# A helical minibinder against the thioesterase YigI

An arginine stands at one end of the binding site on YigI, a medium/long-chain acyl-CoA thioesterase from Thermoactinomycetaceae. It offers a partner both a charged tip and a long hydrocarbon stem. Beside it, the target's N-terminal helices present a strip of leucine, isoleucine and valine, bordered by polar residues.

Target sequence: MDLIHKLQQVLEQGSDEEKELVRLTLQAIQQRRERQSAYLSGFMGLAGRFVDEDTYEFRVPITSFMMNRAGIVHGGITASLADSTMGSLVNKRLPEGYDAVTSELKINYLKPGVGKELISRARLIHKGSTLVVSQCEITNDRGQKIAFATGTFYIIRMGK

The starting design, an 82-residue minibinder, lays two helices against this surface.

Starting sequence: SSAEDAGLTPEERNARRLRQAKIDLAFLQRIYALIQRIYRRHQRENAGAPGGAEMKAYLEKLLSQVRWLMREYRRDIRELEQ

A model of the two together, with the target as the first chain:
């Protein structure tokens, strides 16, 4: 099988980066089956917690999957992290039976995404019956501000 | 996919899903066998080389992940056969 042969080539002769992509693929599939999360969550290794009553945080290692050829995190990855952080916070503030979908995401890229880790922290700005507005700040492990985002989320009722 | 299931009875959908799950499991078994062969060769030929411990750990992690996924597919097949 061509695919099996190609996998063999990666495992025997591939770079550390190529081998890590194989492992991350299996991680994403496993996390999806265990947690019903998006595949992107498993690829990034998202693990979240509240750092205080109002602030929800994701910490993610910066991996070669996330980088462009210059060794800088792709802006789309940074935007996805911000959206995931804000969306997770919004959902944790909704009653059972409700979900939120992103209506608007705006991001300002402040510094190149470099370092060992990105730290993404979200807070709510406004929560109404129909719309939620949230903000998110992303820093690296050196304390540099990488990006700032705002998001608007539309509340939907599950099962209708 | 759900587009491929359009127009099928529930029984026809289950049969299609069961057939696909069995194909997927067989493919995972081939992947597992491949990784096992590579692992055994590594242990014979390269375990003591620089980076040998890291490669051993990497291959063991992949074997564990594929084995877990095979168990998931076996469960899916069991449920579809009921």
């Amino acid at each position: 099988m061509d695919l099996i042969h190609k996998l063999q080539q990666v495992l025997e002769q591939g770079s550390d980066e190529e081998k890590e992509l194989v492992r991350l693929t299996l991680q994403a599939i496993q996390q999806r089956r265990e947690r019903q999360s998006a595949y992107l969550s498993g690829f990034m290794g998202l693990a979240g917690r509240f750092v205080d009553e109002d602030t929800y945080e994701f910490r993610v290692p910066i991996t070669s999957f996330m980088m462009n050829r210059a060794g800088i995190v792709h802006g789309g990855i940074t935007a996805s992290l911000a959206d995931s952080t804000m969306g997770s916070l919004v959902n944790k503030r909704l009653p059972e039976g409700y979900d939120a979908v992103t209506s608007e995401l705006k991001i300002n890229y402040l510094k190149p995404g470099v370092g060992k880790e990105l730290i993404s922290r979200a807070r709510l700005i406004h929560k109404g019956s129909t719309l939620v507005v949230s903000q998110c700040e992303i820093t690296n492990d050196r304390g540099q501000k990488i990006a700032f985002a705002t998001g608007t989320f539309y509340i939907i009722r599950m099962g209708k | 996919s759900s587009a491929e299931d359009a127009g099928l009875t529930p029984e026809e959908r289950n049969a299609r899903r069961l057939r696909q799950a069995k194909i997927d499991l067989a493919f995972l078994q081939r992947i597992y066998a491949l990784i096992q062969r590579i692992y055994r060769r590594h242990q014979r030929e390269n375990a003591g080389a620089p980076g040998g411990a890291e490669m051993k750990a990497y291959l063991e992690k992949l074997l564990s992940q594929v084995r877990w996924l095979m168990r998931e597919y076996r469960r899916d097949i069991r449920e579809l056969e009921q």

All structures and binding effects described here come from computation, not experiment. Each variant makes one swap in the current lead, the best binder up to that point, and is compared with it.

## 1. D76Y

Binder D76, on the second helix, forms a salt bridge with that arginine, target R33. Applied to this binder, D76Y is predicted to be detrimental to binding.

The tyrosine finds no lasting partner. Binder Y73 gains a hydrogen bond to R33, but binder E72 and L69 lose their contacts with it. The likely cost is giving up salt bridges with little in return.

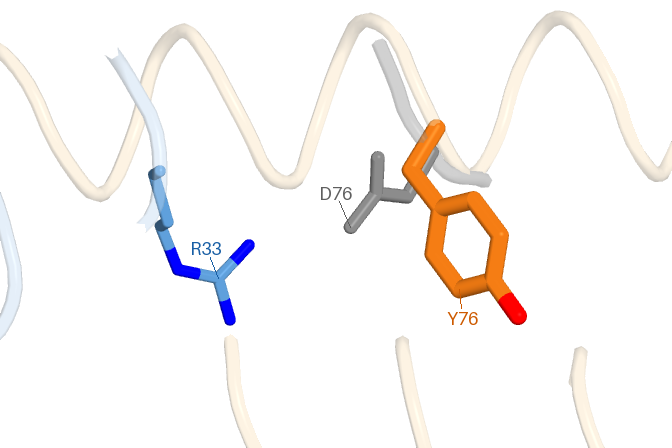
D76Y beside target R33, with the old side chain in gray, the new one in orange and the target in blue. In every panel, a dashed line is a polar contact in that particular model; the text counts only contacts that most of the models share.

## 2. R30I

Binder R30, on the first helix, rests against target I4. In the model, R30I renders the binder less sticky toward the target.

Isoleucine only grazes I4. Although more hydrophobic, it is shorter than arginine and probably lacks the reach this position needs.

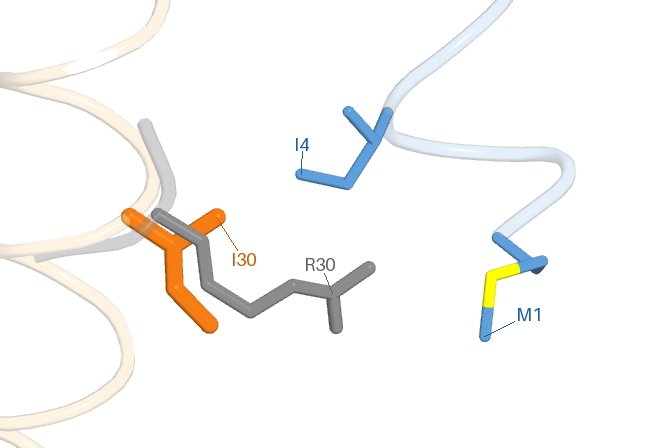
R30I with target M1 and I4.

## 3. I31F

Binder I31, on the first helix, lies against target L7. Given I31F, the binder will likely bind the target better, and this variant becomes the current lead.

Phenylalanine keeps the L7 contact, and its larger ring plausibly covers the hydrophobic strip more fully. Binder K61 also meets target R23 while binder L69 leaves target R33, but both shifts occur in the preceding variants too and explain little.

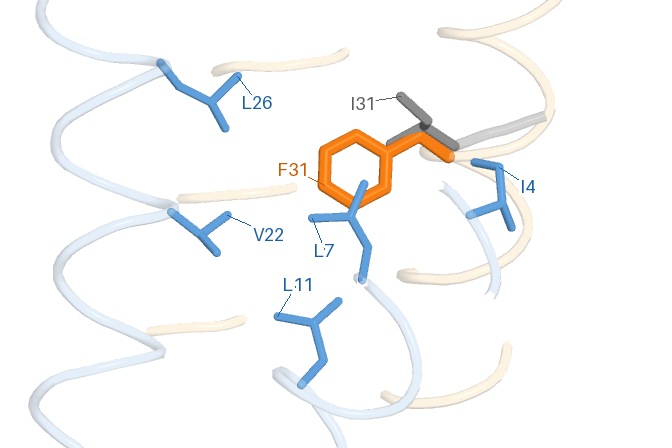
I31F among target I4, L7, L11, V22 and L26.

## 4. I38K

Further along the first helix, binder I38 touches target L11 and E12. By computation, I38K seems to hurt binding badly.

Lysine forms a salt bridge with E12 but gives up the packing, and binder Y58 and L62 lose hold of target L11 and V22, respectively. An added charge pair apparently cannot pay for a loosened hydrophobic cluster.

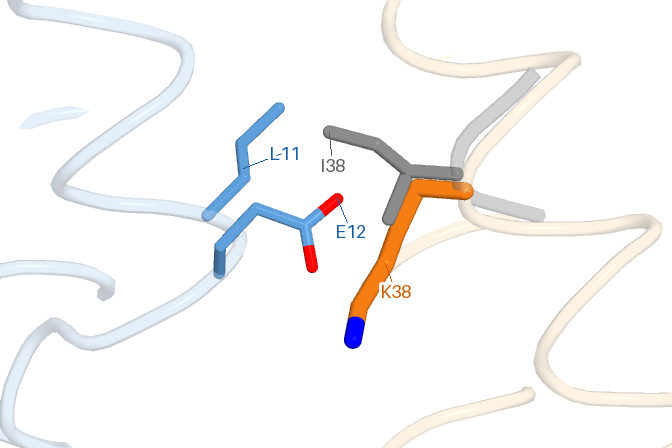
I38K with target L11 and E12.

## 5. L62F

Binder L62, on the second helix, nestles against target V22 and R23. With L62F, predicted affinity drops sharply.

No reliable bound arrangement emerges, so the new contacts are unknown. One reasonable inference is that a rigid ring is too bulky for the space leucine occupies.

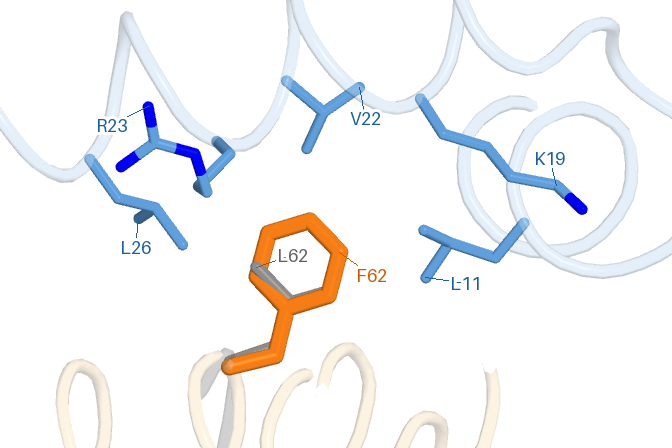
L62F among target L11, K19, V22, R23 and L26.

## 6. L69Q

Binder L69, two turns further along, leans on target I29. Against the current lead, L69Q is expected to lose heavily on binding.

The variant cannot be placed on the target with confidence. Glutamine is close to leucine in size, which points to its polar amide as a poor neighbor for the target's isoleucine.

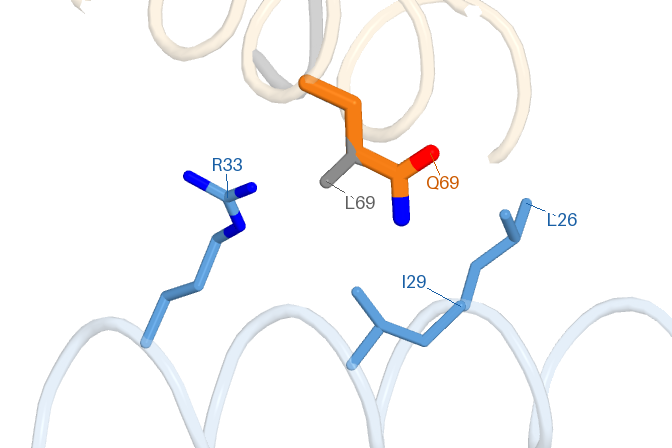
L69Q superimposed on the current lead's pose, with target L26, I29 and R33.

## 7. L69D

The same binder leucine, in contact with target I29, now becomes aspartate. L69D is predicted to be severely detrimental to binding.

Again the modelled complex is uncertain. An acid might seem suited to nearby target R33, but aspartate is short and costly to pull out of water. Both swaps suggest that this position needs a nonpolar side chain.

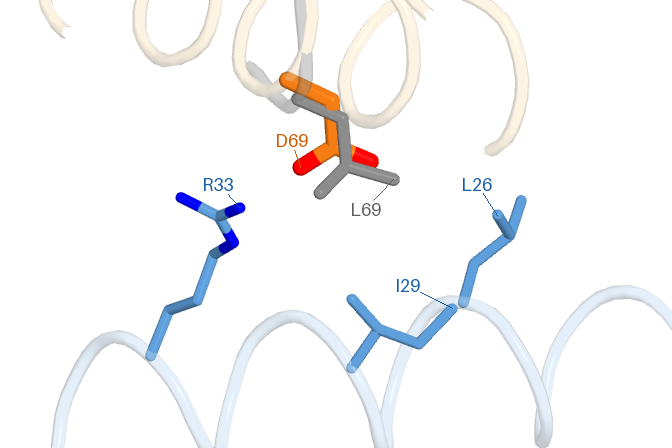
L69D superimposed on the current lead's pose, with target L26, I29 and R33.

## 8. R30G

In the current lead, binder R30 touches target I4 and also forms a salt bridge with target D2. R30G leaves the modelled binder less sticky.

Glycine loses the bridge and scarcely reaches I4, and a new contact between binder F27 and target L7 does not compensate. As with isoleucine, lost reach is the likely cause, and glycine may also weaken the helix.

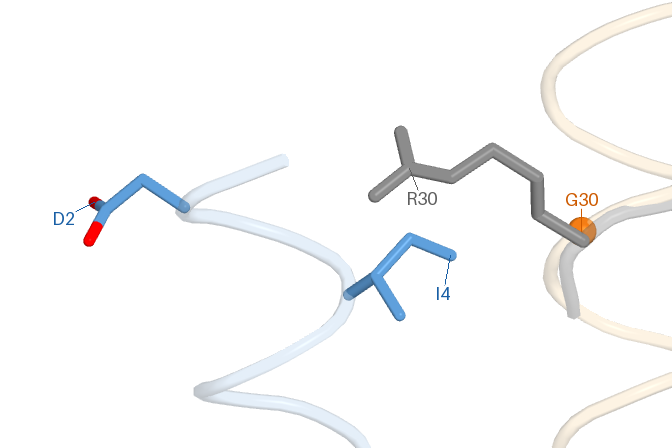
R30G with target D2 and I4.

## 9. F31T

Binder F31 sits against target L7. If given F31T, the binder is expected to bind far worse.

Threonine still touches L7, while binder K61 parts from target R23. These contacts hardly account for so large a loss. Presumably a small, partly polar side chain covers the hydrophobic strip less well than either isoleucine or phenylalanine.

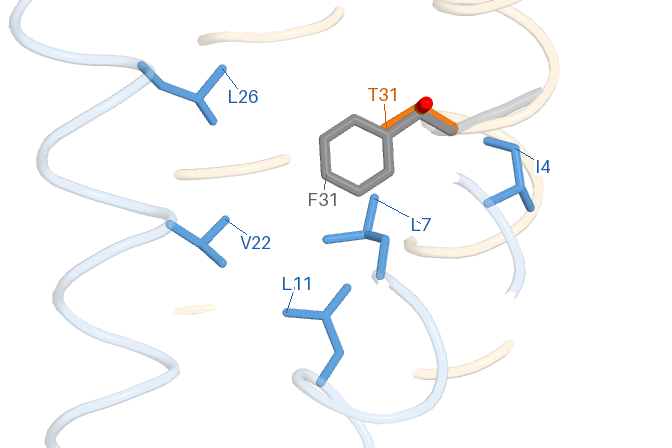
F31T among target I4, L7, L11, V22 and L26.

## 10. M55R

Binder M55, early in the second helix, lies along target K19. In the prediction, M55R seems roughly binding-neutral, and methionine stays.

Arginine donates a hydrogen bond to the backbone of target L11 but brings its positive charge near K19, and binder K61 loses contact with target R23. The gain and the penalties may cancel.

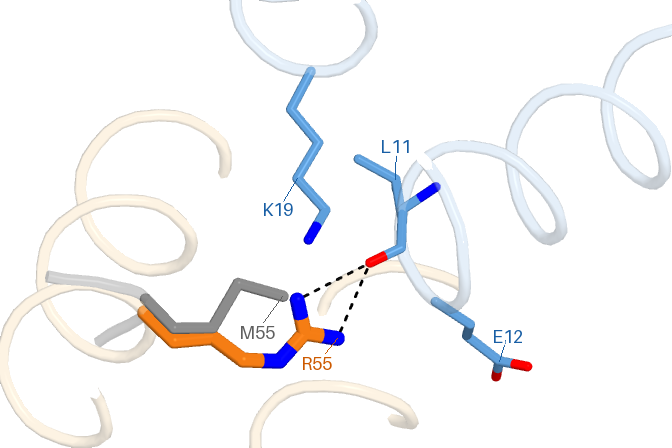
M55R with target L11, E12 and K19.

## 11. L62V

Binder L62, which contacts target V22 and R23, is here shortened to valine. With L62V, computed affinity decreases.

Valine loses both contacts and merely brushes target L26. Read alongside L62F, this suggests a space fitted to leucine, which valine underfills and phenylalanine crowds.

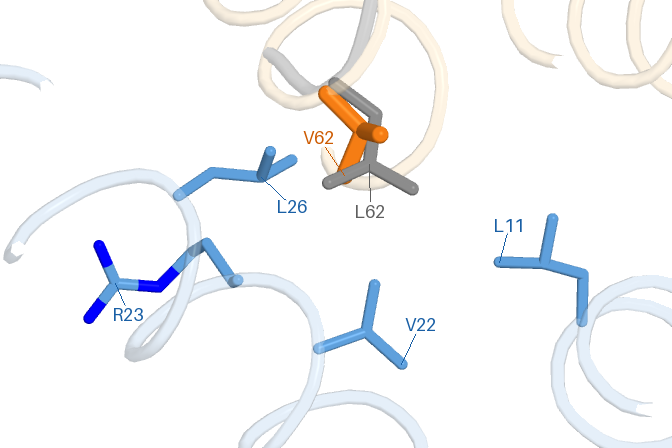
L62V among target L11, V22, R23 and L26.

## 12. R37E

Binder R37, on the first helix, has no persistent contact with the target. R37E is predicted to roughly tie with the current lead and is not kept.

Glutamate finds no partner either. Even a charge reversal appears to matter little where the side chain stays out of the interface.

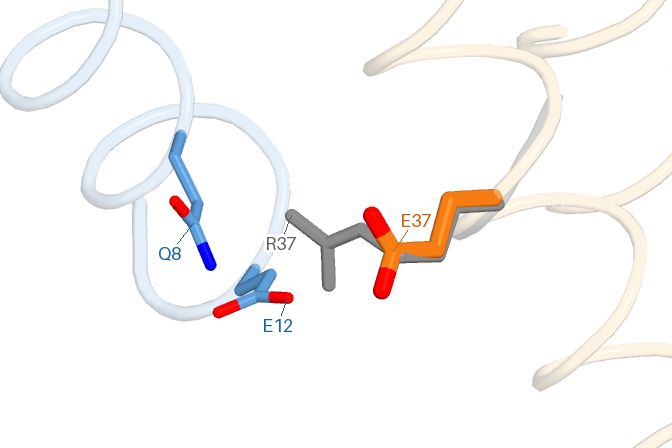
R37E with target Q8 and E12.

## 13. L34W

Binder L34, on the first helix, fits against target L7 and Q8. Applied here, L34W is predicted to be highly detrimental to binding.

The model yields no trustworthy complex. Tryptophan may simply be too large to let the binder's helix settle against the target's.

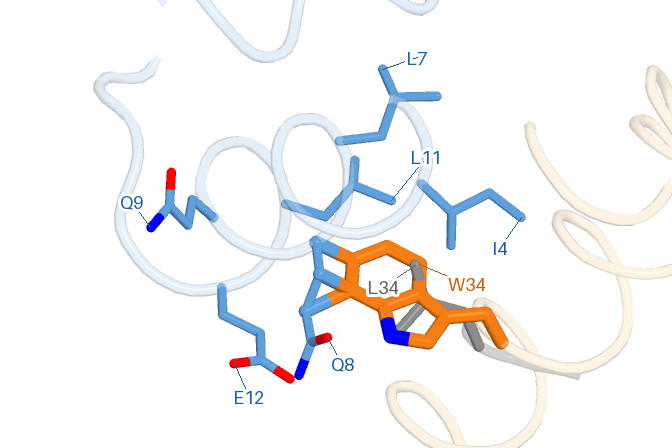
L34W among target I4, L7, Q8, Q9, L11 and E12.

## 14. E72W

Binder E72, on the second helix, lies against target R33 and pairs with its charge. E72W renders the modelled binder stickier and joins I31F in the current lead.

Tryptophan rests against R33, and binder Y73 gains a hydrogen bond to it, although the salt bridges from binder positions 72 and 76 both disappear. A broad indole can cover an arginine's stem and attract its charge through a cation–π interaction. That may supply the compensation missing in D76Y.

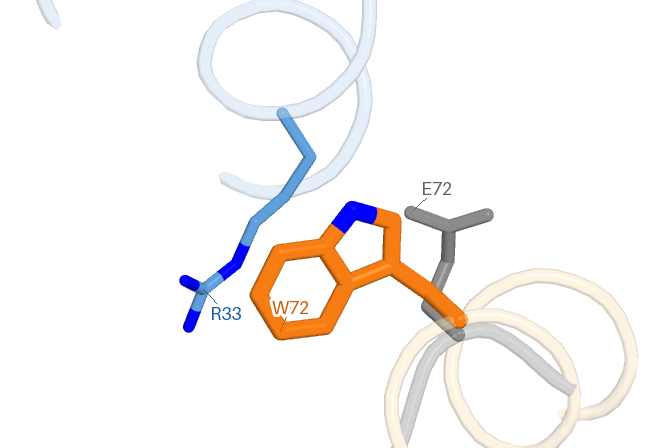
E72W beside target R33.

## 15. I35F

Binder I35, on the first helix, makes only glancing contact with target L11. Given I35F, the binder is expected to bind much worse.

There is no dependable bound structure to explain why. The ring might crowd the target or disturb the binder's own helices, since a light contact need not mean spare room.

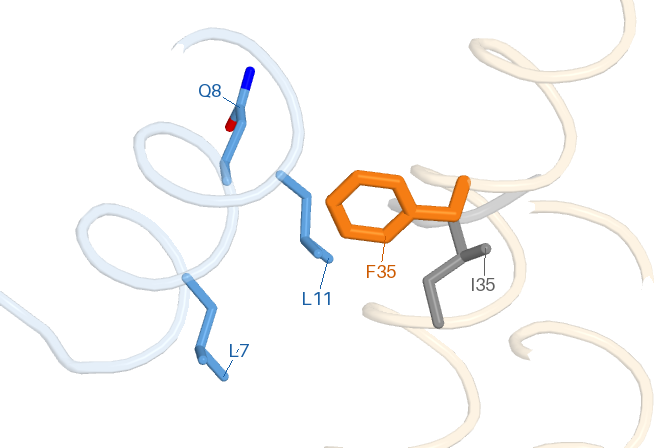
I35F with target L7, Q8 and L11.

## 16. L28F

Binder L28, on the first helix, makes no sustained contact with the target. By computation, L28F seems to help binding, and it is carried forward.

Phenylalanine lightly touches target L26 and I29, while binder F27 gains packing against target L7 and binder Y73 against target R33. Because the direct contact is slight, the benefit may come partly from better seating of the whole interface.

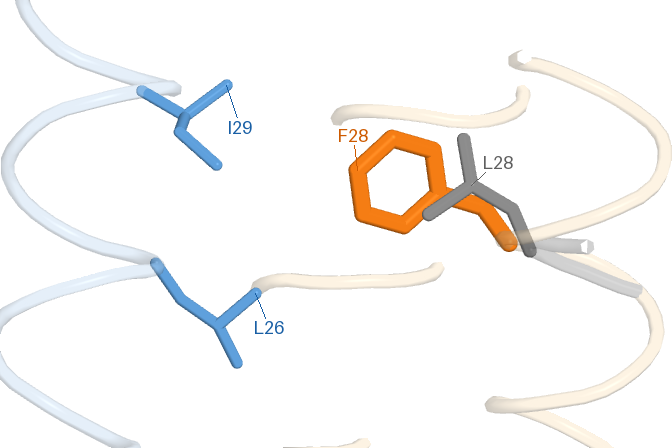
L28F with target L26 and I29.

## The resulting design

The best design overall carries L28F, I31F and E72W. It is predicted to bind far better than the starting design, and its interface is modelled with confidence.

Final sequence: SSAEDAGLTPEERNARRLRQAKIDLAFFQRFYALIQRIYRRHQRENAGAPGGAEMKAYLEKLLSQVRWLMRWYRRDIRELEQ

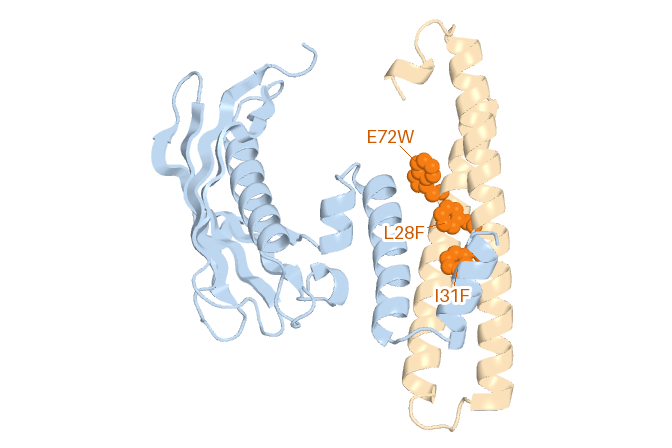
The whole final complex, with the target in pale blue, the binder in pale orange and the side chains changed by L28F, I31F and E72W as orange spheres.

## What this target wants from a binder

The predictions favor a closely fitted hydrophobic center. Phenylalanine suits binder position 31, where it finally contacts target I4, L7 and L26, and also position 28. The aliphatic binder residues L34, I35, I38, L62 and L69 are best retained, with I38 against target L11, L62 against target V22 and L69 against target I29.

At the edges, the predictions favor arginine at binder position 30, long enough to reach target D2 and I4, and tryptophan at position 72, which joins binder Y73 around target R33. Binder positions 37 and 55 each tolerate the one swap tried.

The changes to avoid, by these predictions, are polar or charged side chains at binder positions 31, 38 and 69, aromatic bulk at 34, 35 and 62, shorter side chains at 30 and 62, and giving up the salt bridges to target R33 without aromatic packing in their place.